A lone cysteine sits among the helices of this site, with small polar residues and a scatter of charges nearby. It belongs to the target, a tetratricopeptide repeat-containing protein from Cyanophyceae, and the sequence used here may be just one domain. The binder is a nanobody (VHH) of 117 residues. Every structure and every verdict on binding below comes from computation, with no experimental measurement behind it.

Target sequence: DAEPLYIQALEMTKRLLGDEHPSVATSLNNLAALYDSQGRYSEAEPLYIQALTMRKHFLGDEHPSVATSLNNLAELYRSQGRYSDAEPLYIQSLDMIKRLLGDKHPAVATCLNNLALLYDSQGRYSEAEPLYIQALTM

Starting design: QVQLQESGGGLVQAGGSLRLSCAASGSTSSINMMGWYRQAPGKQRELVAVIFEGSTIYADSVKGRFTISRDNAKNTVYLQMDSLRPEDTAVYYCNAMSLGRYWYDYWGQGTQVTVSS

Residues are numbered sequentially along each chain, not by an antibody scheme, and all edits are to the binder. At the start, most contacts come from CDR3. Its Trp103 lies against the target's cysteine, Cys111, and against Ala67, Thr68, Asn71, Ile97, Ala107 and Thr110. The binder's Arg101 and Asp105 form salt bridges with target Glu75 and Arg55, respectively. This is the first working design.

For Y102R, in CDR3, the model expects binding to hold. The binder's Tyr102 hydrogen-bonds to target Asp36 and rests against Asp36, Asn72 and Glu75. Arginine turns the Asp36 link into a salt bridge but gives up Asn72, and the binder's neighbouring Arg101 loses its bridge to Glu75. One charge pair replaces another, which may be why nothing is gained. The working design is unchanged.

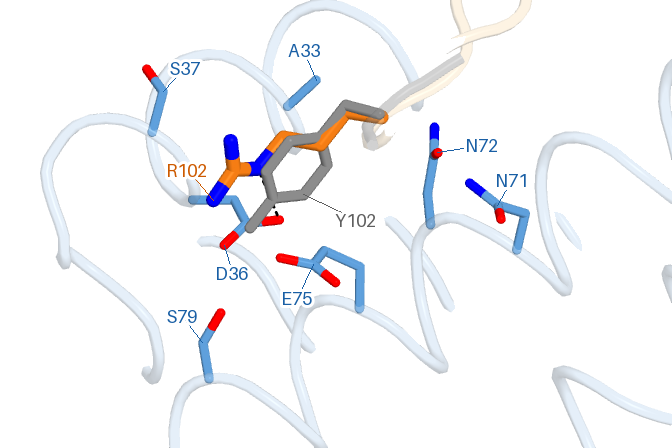
Y102R near target Asp36, Asn72 and Glu75, with the old side chain in gray, the new one in orange and target residues in blue. Here and below, any dashes link polar atoms that lie close in one sampled model; only those that persist from model to model count as bonds in the text.

The next variant combines L99R, Y102L and Y104N in CDR3; binding to the target drops, per the model. The binder's Leu99 touches only target Ala107, whereas Arg99 also reaches Thr110 and Pro106, hydrogen-bonding to the proline's backbone. Asn104 swaps the tyrosine's contact with target Ala33 for a hydrogen bond to Asn29. Leu102, however, has no polar group to offer target Asp36, and the binder's Trp103 slips off Ala107. Leaving that aspartate without its partner is a plausible cost, though the edits cannot be separated. None is kept.

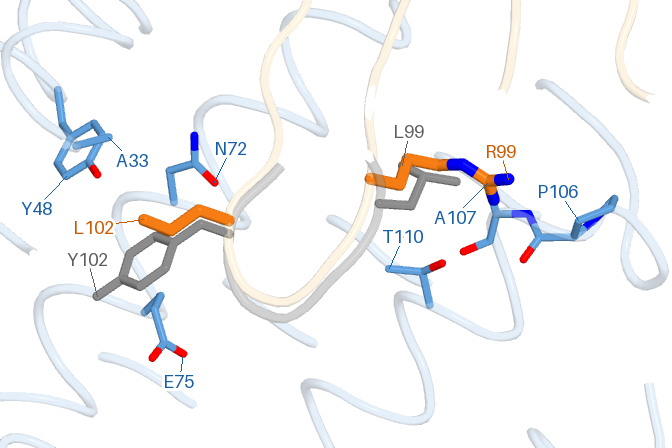
Y102L and L99R, with target Asn72, Glu75, Pro106, Ala107 and Thr110.

By the model's reckoning, the variant with G100Y and Y102N is about as good a binder as the working design. Position 100 of CDR3 hydrogen-bonds to target Asn114 through its backbone, and tyrosine does this just as glycine does. Asn102 gives up the ring's packing but hydrogen-bonds to target Asp36 and Tyr48, while the binder's Gln1 picks up target Tyr6. A small polar residue seems able to stand in at 102, at least in this pairing. The working design stays.

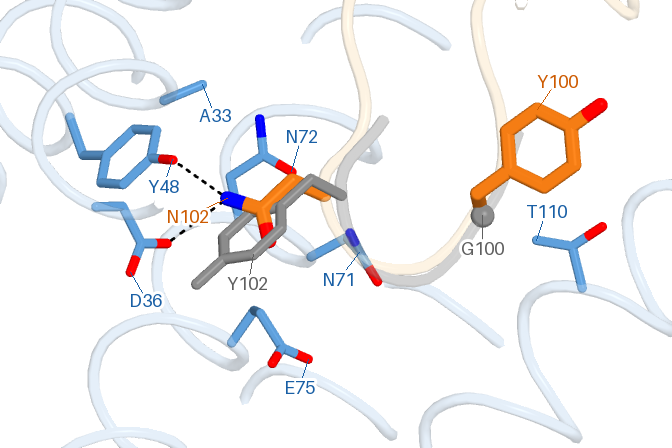
Y102N and G100Y, with target Asp36, Tyr48, Asn72 and Thr110.

With F52N in CDR2 and Y104I and Y106F in CDR3, predicted binding stays put. Each new side chain does much what the old one does: Asn52 lies on target Pro106, Ile104 lies on Ala33, and Phe106 only grazes Asn30. Nearby, the binder's Tyr102 loses its hydrogen bond to Asp36 but reaches Ser37, Arg101 loses its backbone bond to Asn71, and Trp103 gains one to Asn29. These exchanges appear to cancel, and the edits are left behind.

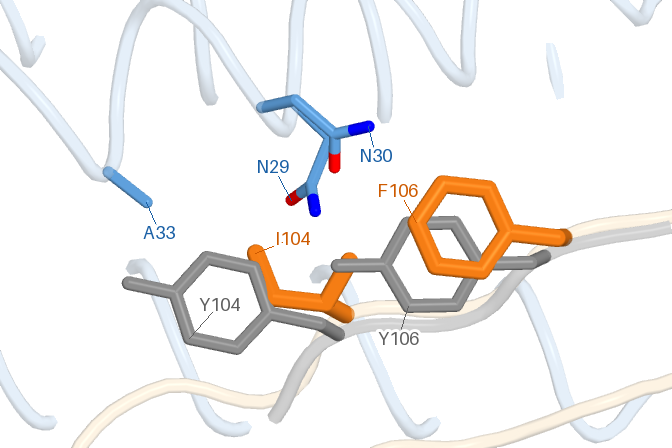
Y104I and Y106F, with target Asn29, Asn30 and Ala33.

Per the model, pairing I57V in CDR2 with D105E in CDR3 probably enhances recognition of the target. Ile57 has no consistent contact, but Val57 settles against target Leu101. Glu105, longer than aspartate by a methylene, keeps the salt bridge to target Arg55 and the hydrogen bond to Ser65, and now leans on Ser65 instead of Thr68.

The changes spread further. The binder's Met33 moves from target His105 to Leu101, and its framework residues Tyr37 and Arg45 meet target His63 and Leu59, although the Arg101 bridge to Glu75 and the Trp103 contact with Ala107 lapse. The pair may let the nanobody sit so that more of its body touches the target. Both edits enter the working design.

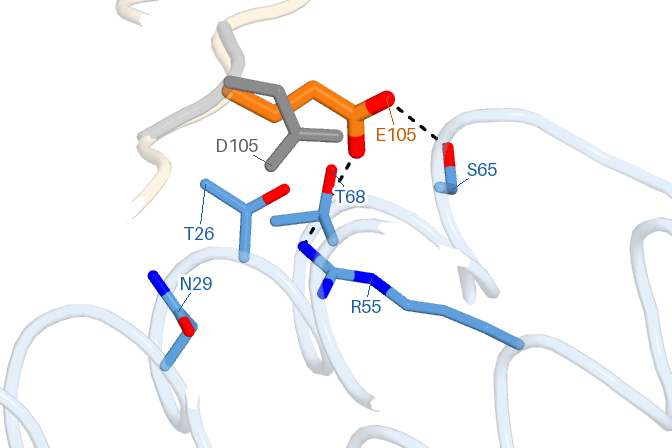
D105E, with target Arg55, Ser65 and Thr68.

For L99Y alone, the model expects binding to fall. In the new working design the binder's Leu99 lies on target Ala107 and Thr110, and tyrosine reaches nothing more. The binder's Arg101 recovers its bridge to Glu75, but Met33 leaves target Leu101, and the framework's Arg45 and Trp107 leave Leu59 and His63. In these surroundings the larger ring may nudge the binder off its outlying contacts. Leu99 stays.

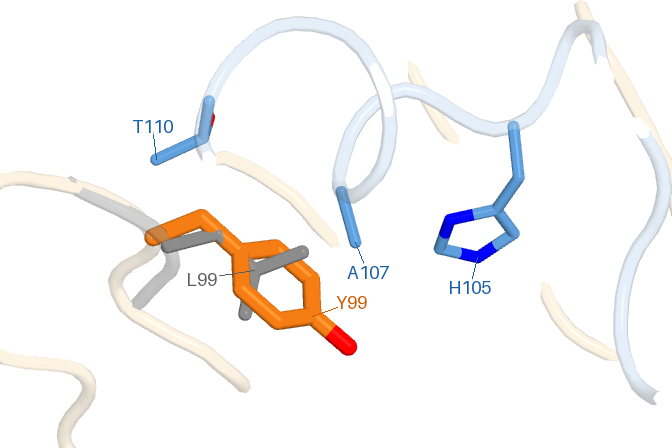
L99Y, with target His105, Ala107 and Thr110.

Next come W103Y and Y104F together; binding drops, per the model. Phe104 rests on target Ala33 just as tyrosine does. Tyr103 keeps the backbone bond to target Asn72 and adds one to Asn29, but it no longer reaches Ala67, Ile97 or Cys111. The binder's Met33 and Leu99 also lose Leu101 and Thr110. The likeliest reading is that a single ring cannot fill the nonpolar space that the indole occupies, though that edit is not tested alone. Neither is kept.

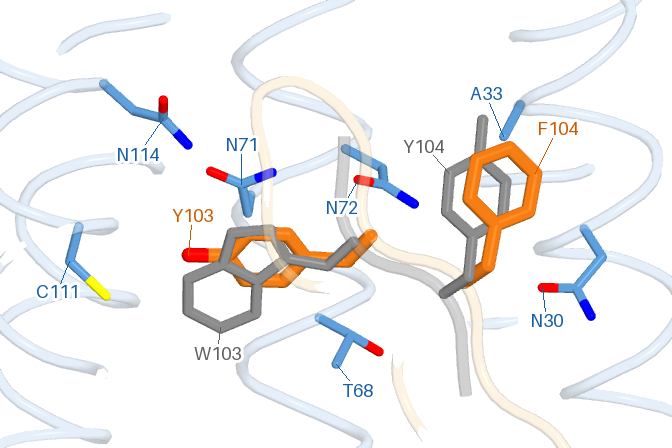
W103Y and Y104F, with target Ala33, Thr68, Asn71, Asn72 and Cys111.

By the model's reckoning, the Y104S variant binds about as well as the working design. The binder's Tyr104 sits on target Ala33, while serine merely brushes Asn30, and no other contact changes. Removing a whole aromatic ring at no clear cost suggests that this side chain contributes little. The working design keeps its tyrosine.

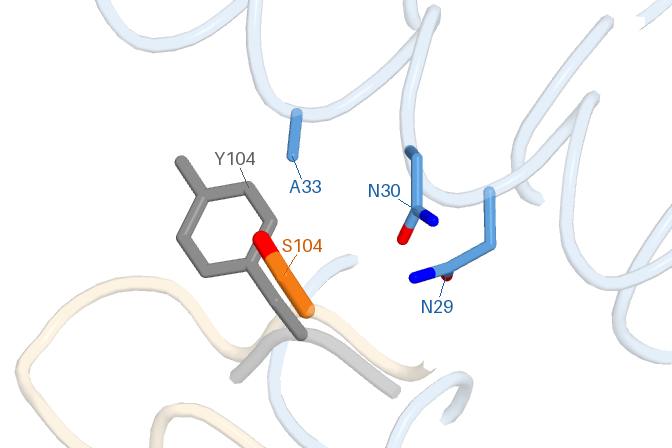
Y104S, with target Asn29, Asn30 and Ala33.

When Y102R is made again, now alongside Val57 and Glu105, predicted binding goes up. Tyrosine offers a hydrogen bond to target Asp36, whereas Arg102 forms salt bridges with both Asp36 and Glu75 and also touches Ser37. A long, positive side chain suits the space between these acids. In the starting design it bridged only Asp36 and cost the binder's Arg101 its bridge; here no neighbouring contact is lost, which may explain the difference. Arg102 joins the working design.

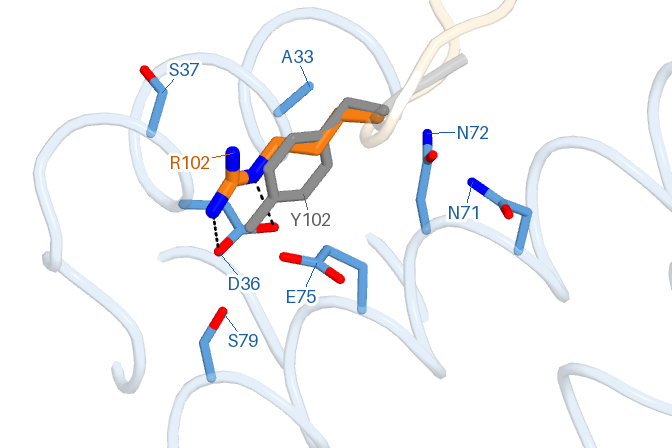
Y102R, with target Asp36, Ser37, Asn72 and Glu75.

Per the model, L99Y on this updated design probably impairs recognition of the target. Tyr99 extends from the leucine's contact with target Ala107 to His105 and Thr110, and the binder's Glu105 gains a hydrogen bond to Thr68. But the binder's Phe52 loses His105 and Ala107, and its Tyr37 loses His63. The rings at 52 and 99 appear to compete for the same patch of target. The edit is dropped.

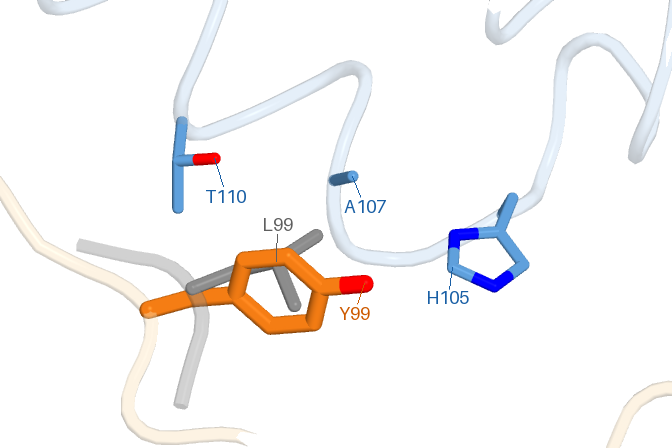
L99Y, with target His105, Ala107 and Thr110.

For E53G in CDR2 with R101P and Y104L in CDR3, the model expects binding to hold. Position 53 has no lasting contact either way, and Leu104 keeps target Asn30 while losing Ala33. Pro101 retains the backbone bond to target Asn71 but gives up the one to Asn114, the packing on Glu75 and Leu117, and the Glu75 salt bridge that Arg101 makes in the working design. It also removes a positive charge from beside target Arg78. That relief, or a stiffer loop, might offset the losses. Nothing is carried forward.

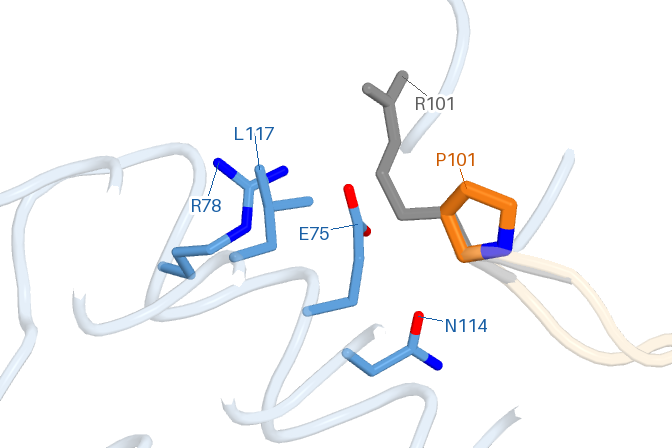
R101P, with target Glu75, Arg78, Asn114 and Leu117.

The following variant carries F52I, M97A and R102N; binding drops sharply, per the model. Ile52 holds target His105 and Pro106 but not Ala107, and Ala97 loses the methionine's faint touch on Pro64 and Thr68. Asn102 has a hydrogen bond to Asp36 in place of the arginine's salt bridges, and the binder's Arg101 loses its backbone bond to Asn114. The lost charge is an obvious suspect, but asparagine was tolerated in place of tyrosine earlier, so the other edits may share in so large a fall. All are discarded.

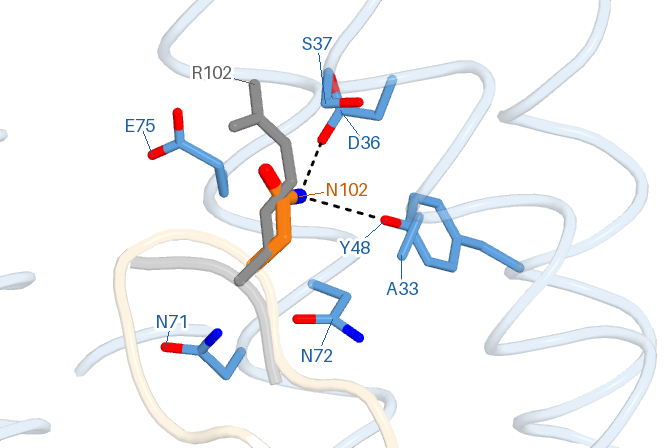
R102N, with target Asp36, Ser37 and Glu75.

By the model's reckoning, the R101W variant is a weaker binder than the working design. Trp101 keeps the backbone bond to target Asn71 and lies across Asn113, Asn114 and Leu117, but loses the Glu75 salt bridge and the backbone bond to Asn114. The proline variant loses these too without a predicted penalty, so the contacts alone do not explain the result. A bulky indole may simply suit this largely polar spot poorly. Arg101 stays.

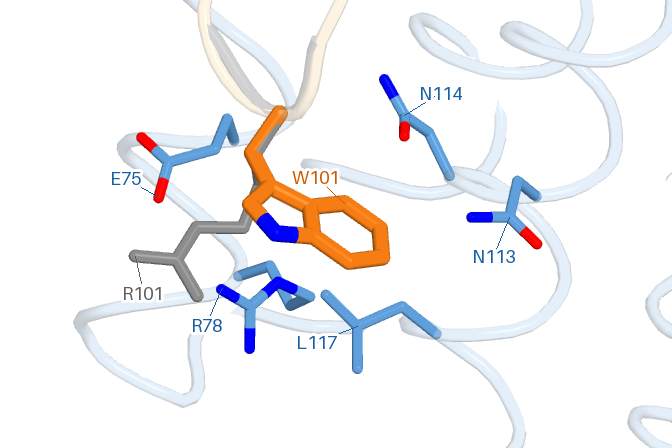
R101W, with target Glu75, Arg78, Asn113, Asn114 and Leu117.

With Y104L and E105D, predicted binding goes down. Leu104 only skims target Asn29, Asn30 and Ala33. In the working design the binder's Glu105 hydrogen-bonds to target Thr26 and, through its backbone, to Asn30, besides holding Arg55 and Ser65; aspartate keeps just the last two. The binder's Gln44 also leaves Leu59, and Arg102 stops packing on Glu75. Since Leu104 appears in an earlier neutral variant, the shorter reach of aspartate is the likelier cause. Neither edit is kept.

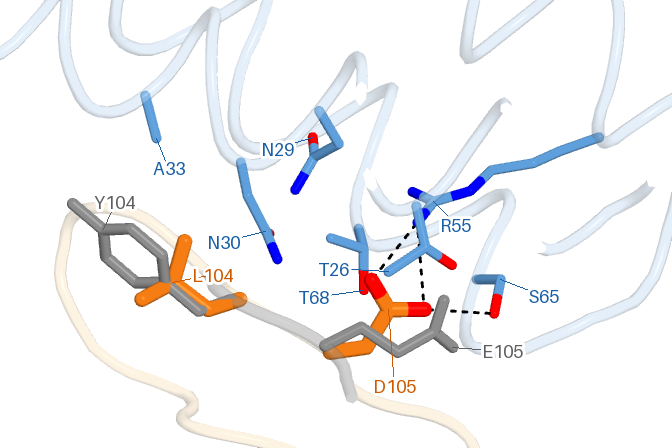
E105D and Y104L, with target Thr26, Asn30, Arg55 and Ser65.

Per the model, combining F52S, L99Y and Y104S probably enhances recognition of the target. The binder's Phe52 covers target His105, Pro106 and Ala107. Ser52 instead hydrogen-bonds to His105, and Tyr99 spreads over all of these and Thr110. Ser104 leaves Asn30 and Ala33 and just grazes Thr68. The binder's Met97 closes on target Pro64, while Arg101 loses its backbone bond to Asn114 and Trp103 loses Ala67. Tyr99 is unfavorable both times it sits beside Phe52, so the small serine plausibly makes room for it, although no variant isolates that pairing. All three edits are kept.

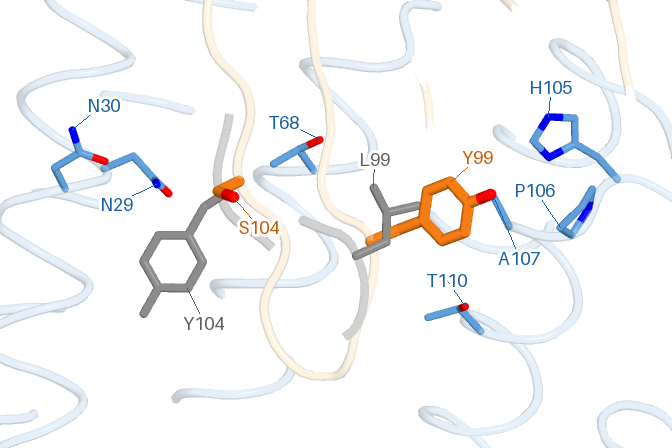
L99Y and Y104S, with target Asn30, Thr68, His105, Pro106, Ala107 and Thr110.

This last variant is the best overall, carrying F52S, I57V, L99Y, Y102R, Y104S and D105E. It is predicted to bind far better than the start, with a confidently modelled interface.

Final design: QVQLQESGGGLVQAGGSLRLSCAASGSTSSINMMGWYRQAPGKQRELVAVISEGSTVYADSVKGRFTISRDNAKNTVYLQMDSLRPEDTAVYYCNAMSYGRRWSEYWGQGTQVTVSS

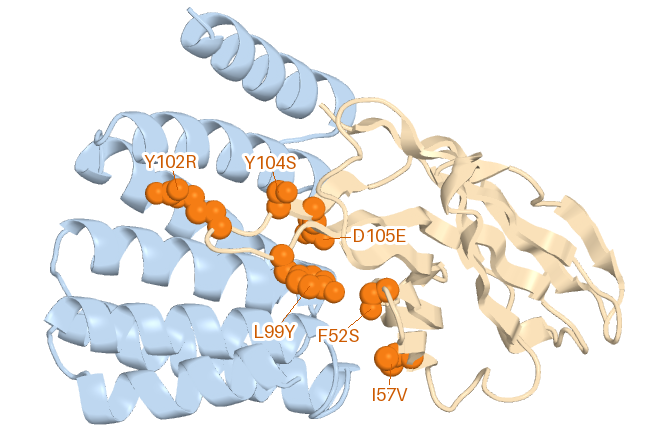
The final complex, with the target in pale blue, the binder in pale orange and side chains that differ from the start as orange spheres.

For this target, the predictions favor a CDR3 built around tryptophan at 103, reaching target Ile97 and Cys111, with a charged residue to either side. Arginine at 102 faces the target's acids, and in the final design it bridges Asp36 and packs on Glu75. Glutamate at 105 pairs with target Arg55 and Ser65. Backbone bonds from binder positions 100, 101 and 103 to target Asn114, Asn71 and Asn72 help seat the loop.

The patch around target His105 and Pro106 appears to have room for one aromatic ring, best supplied by Tyr99 with serine at 52. Farther out, the favored design rests Met33 and Val57 on target Leu101, and framework Tyr37, Gln44, Arg45 and Trp107 on the stretch from target His57 to Pro64. Position 104 tolerates a small side chain. The predictions argue against tyrosine at 99 beside Phe52 and against tryptophan at 101. Less directly, since those edits come in combinations, they also argue against shrinking Trp103, shortening Glu105 or removing the charge at 102.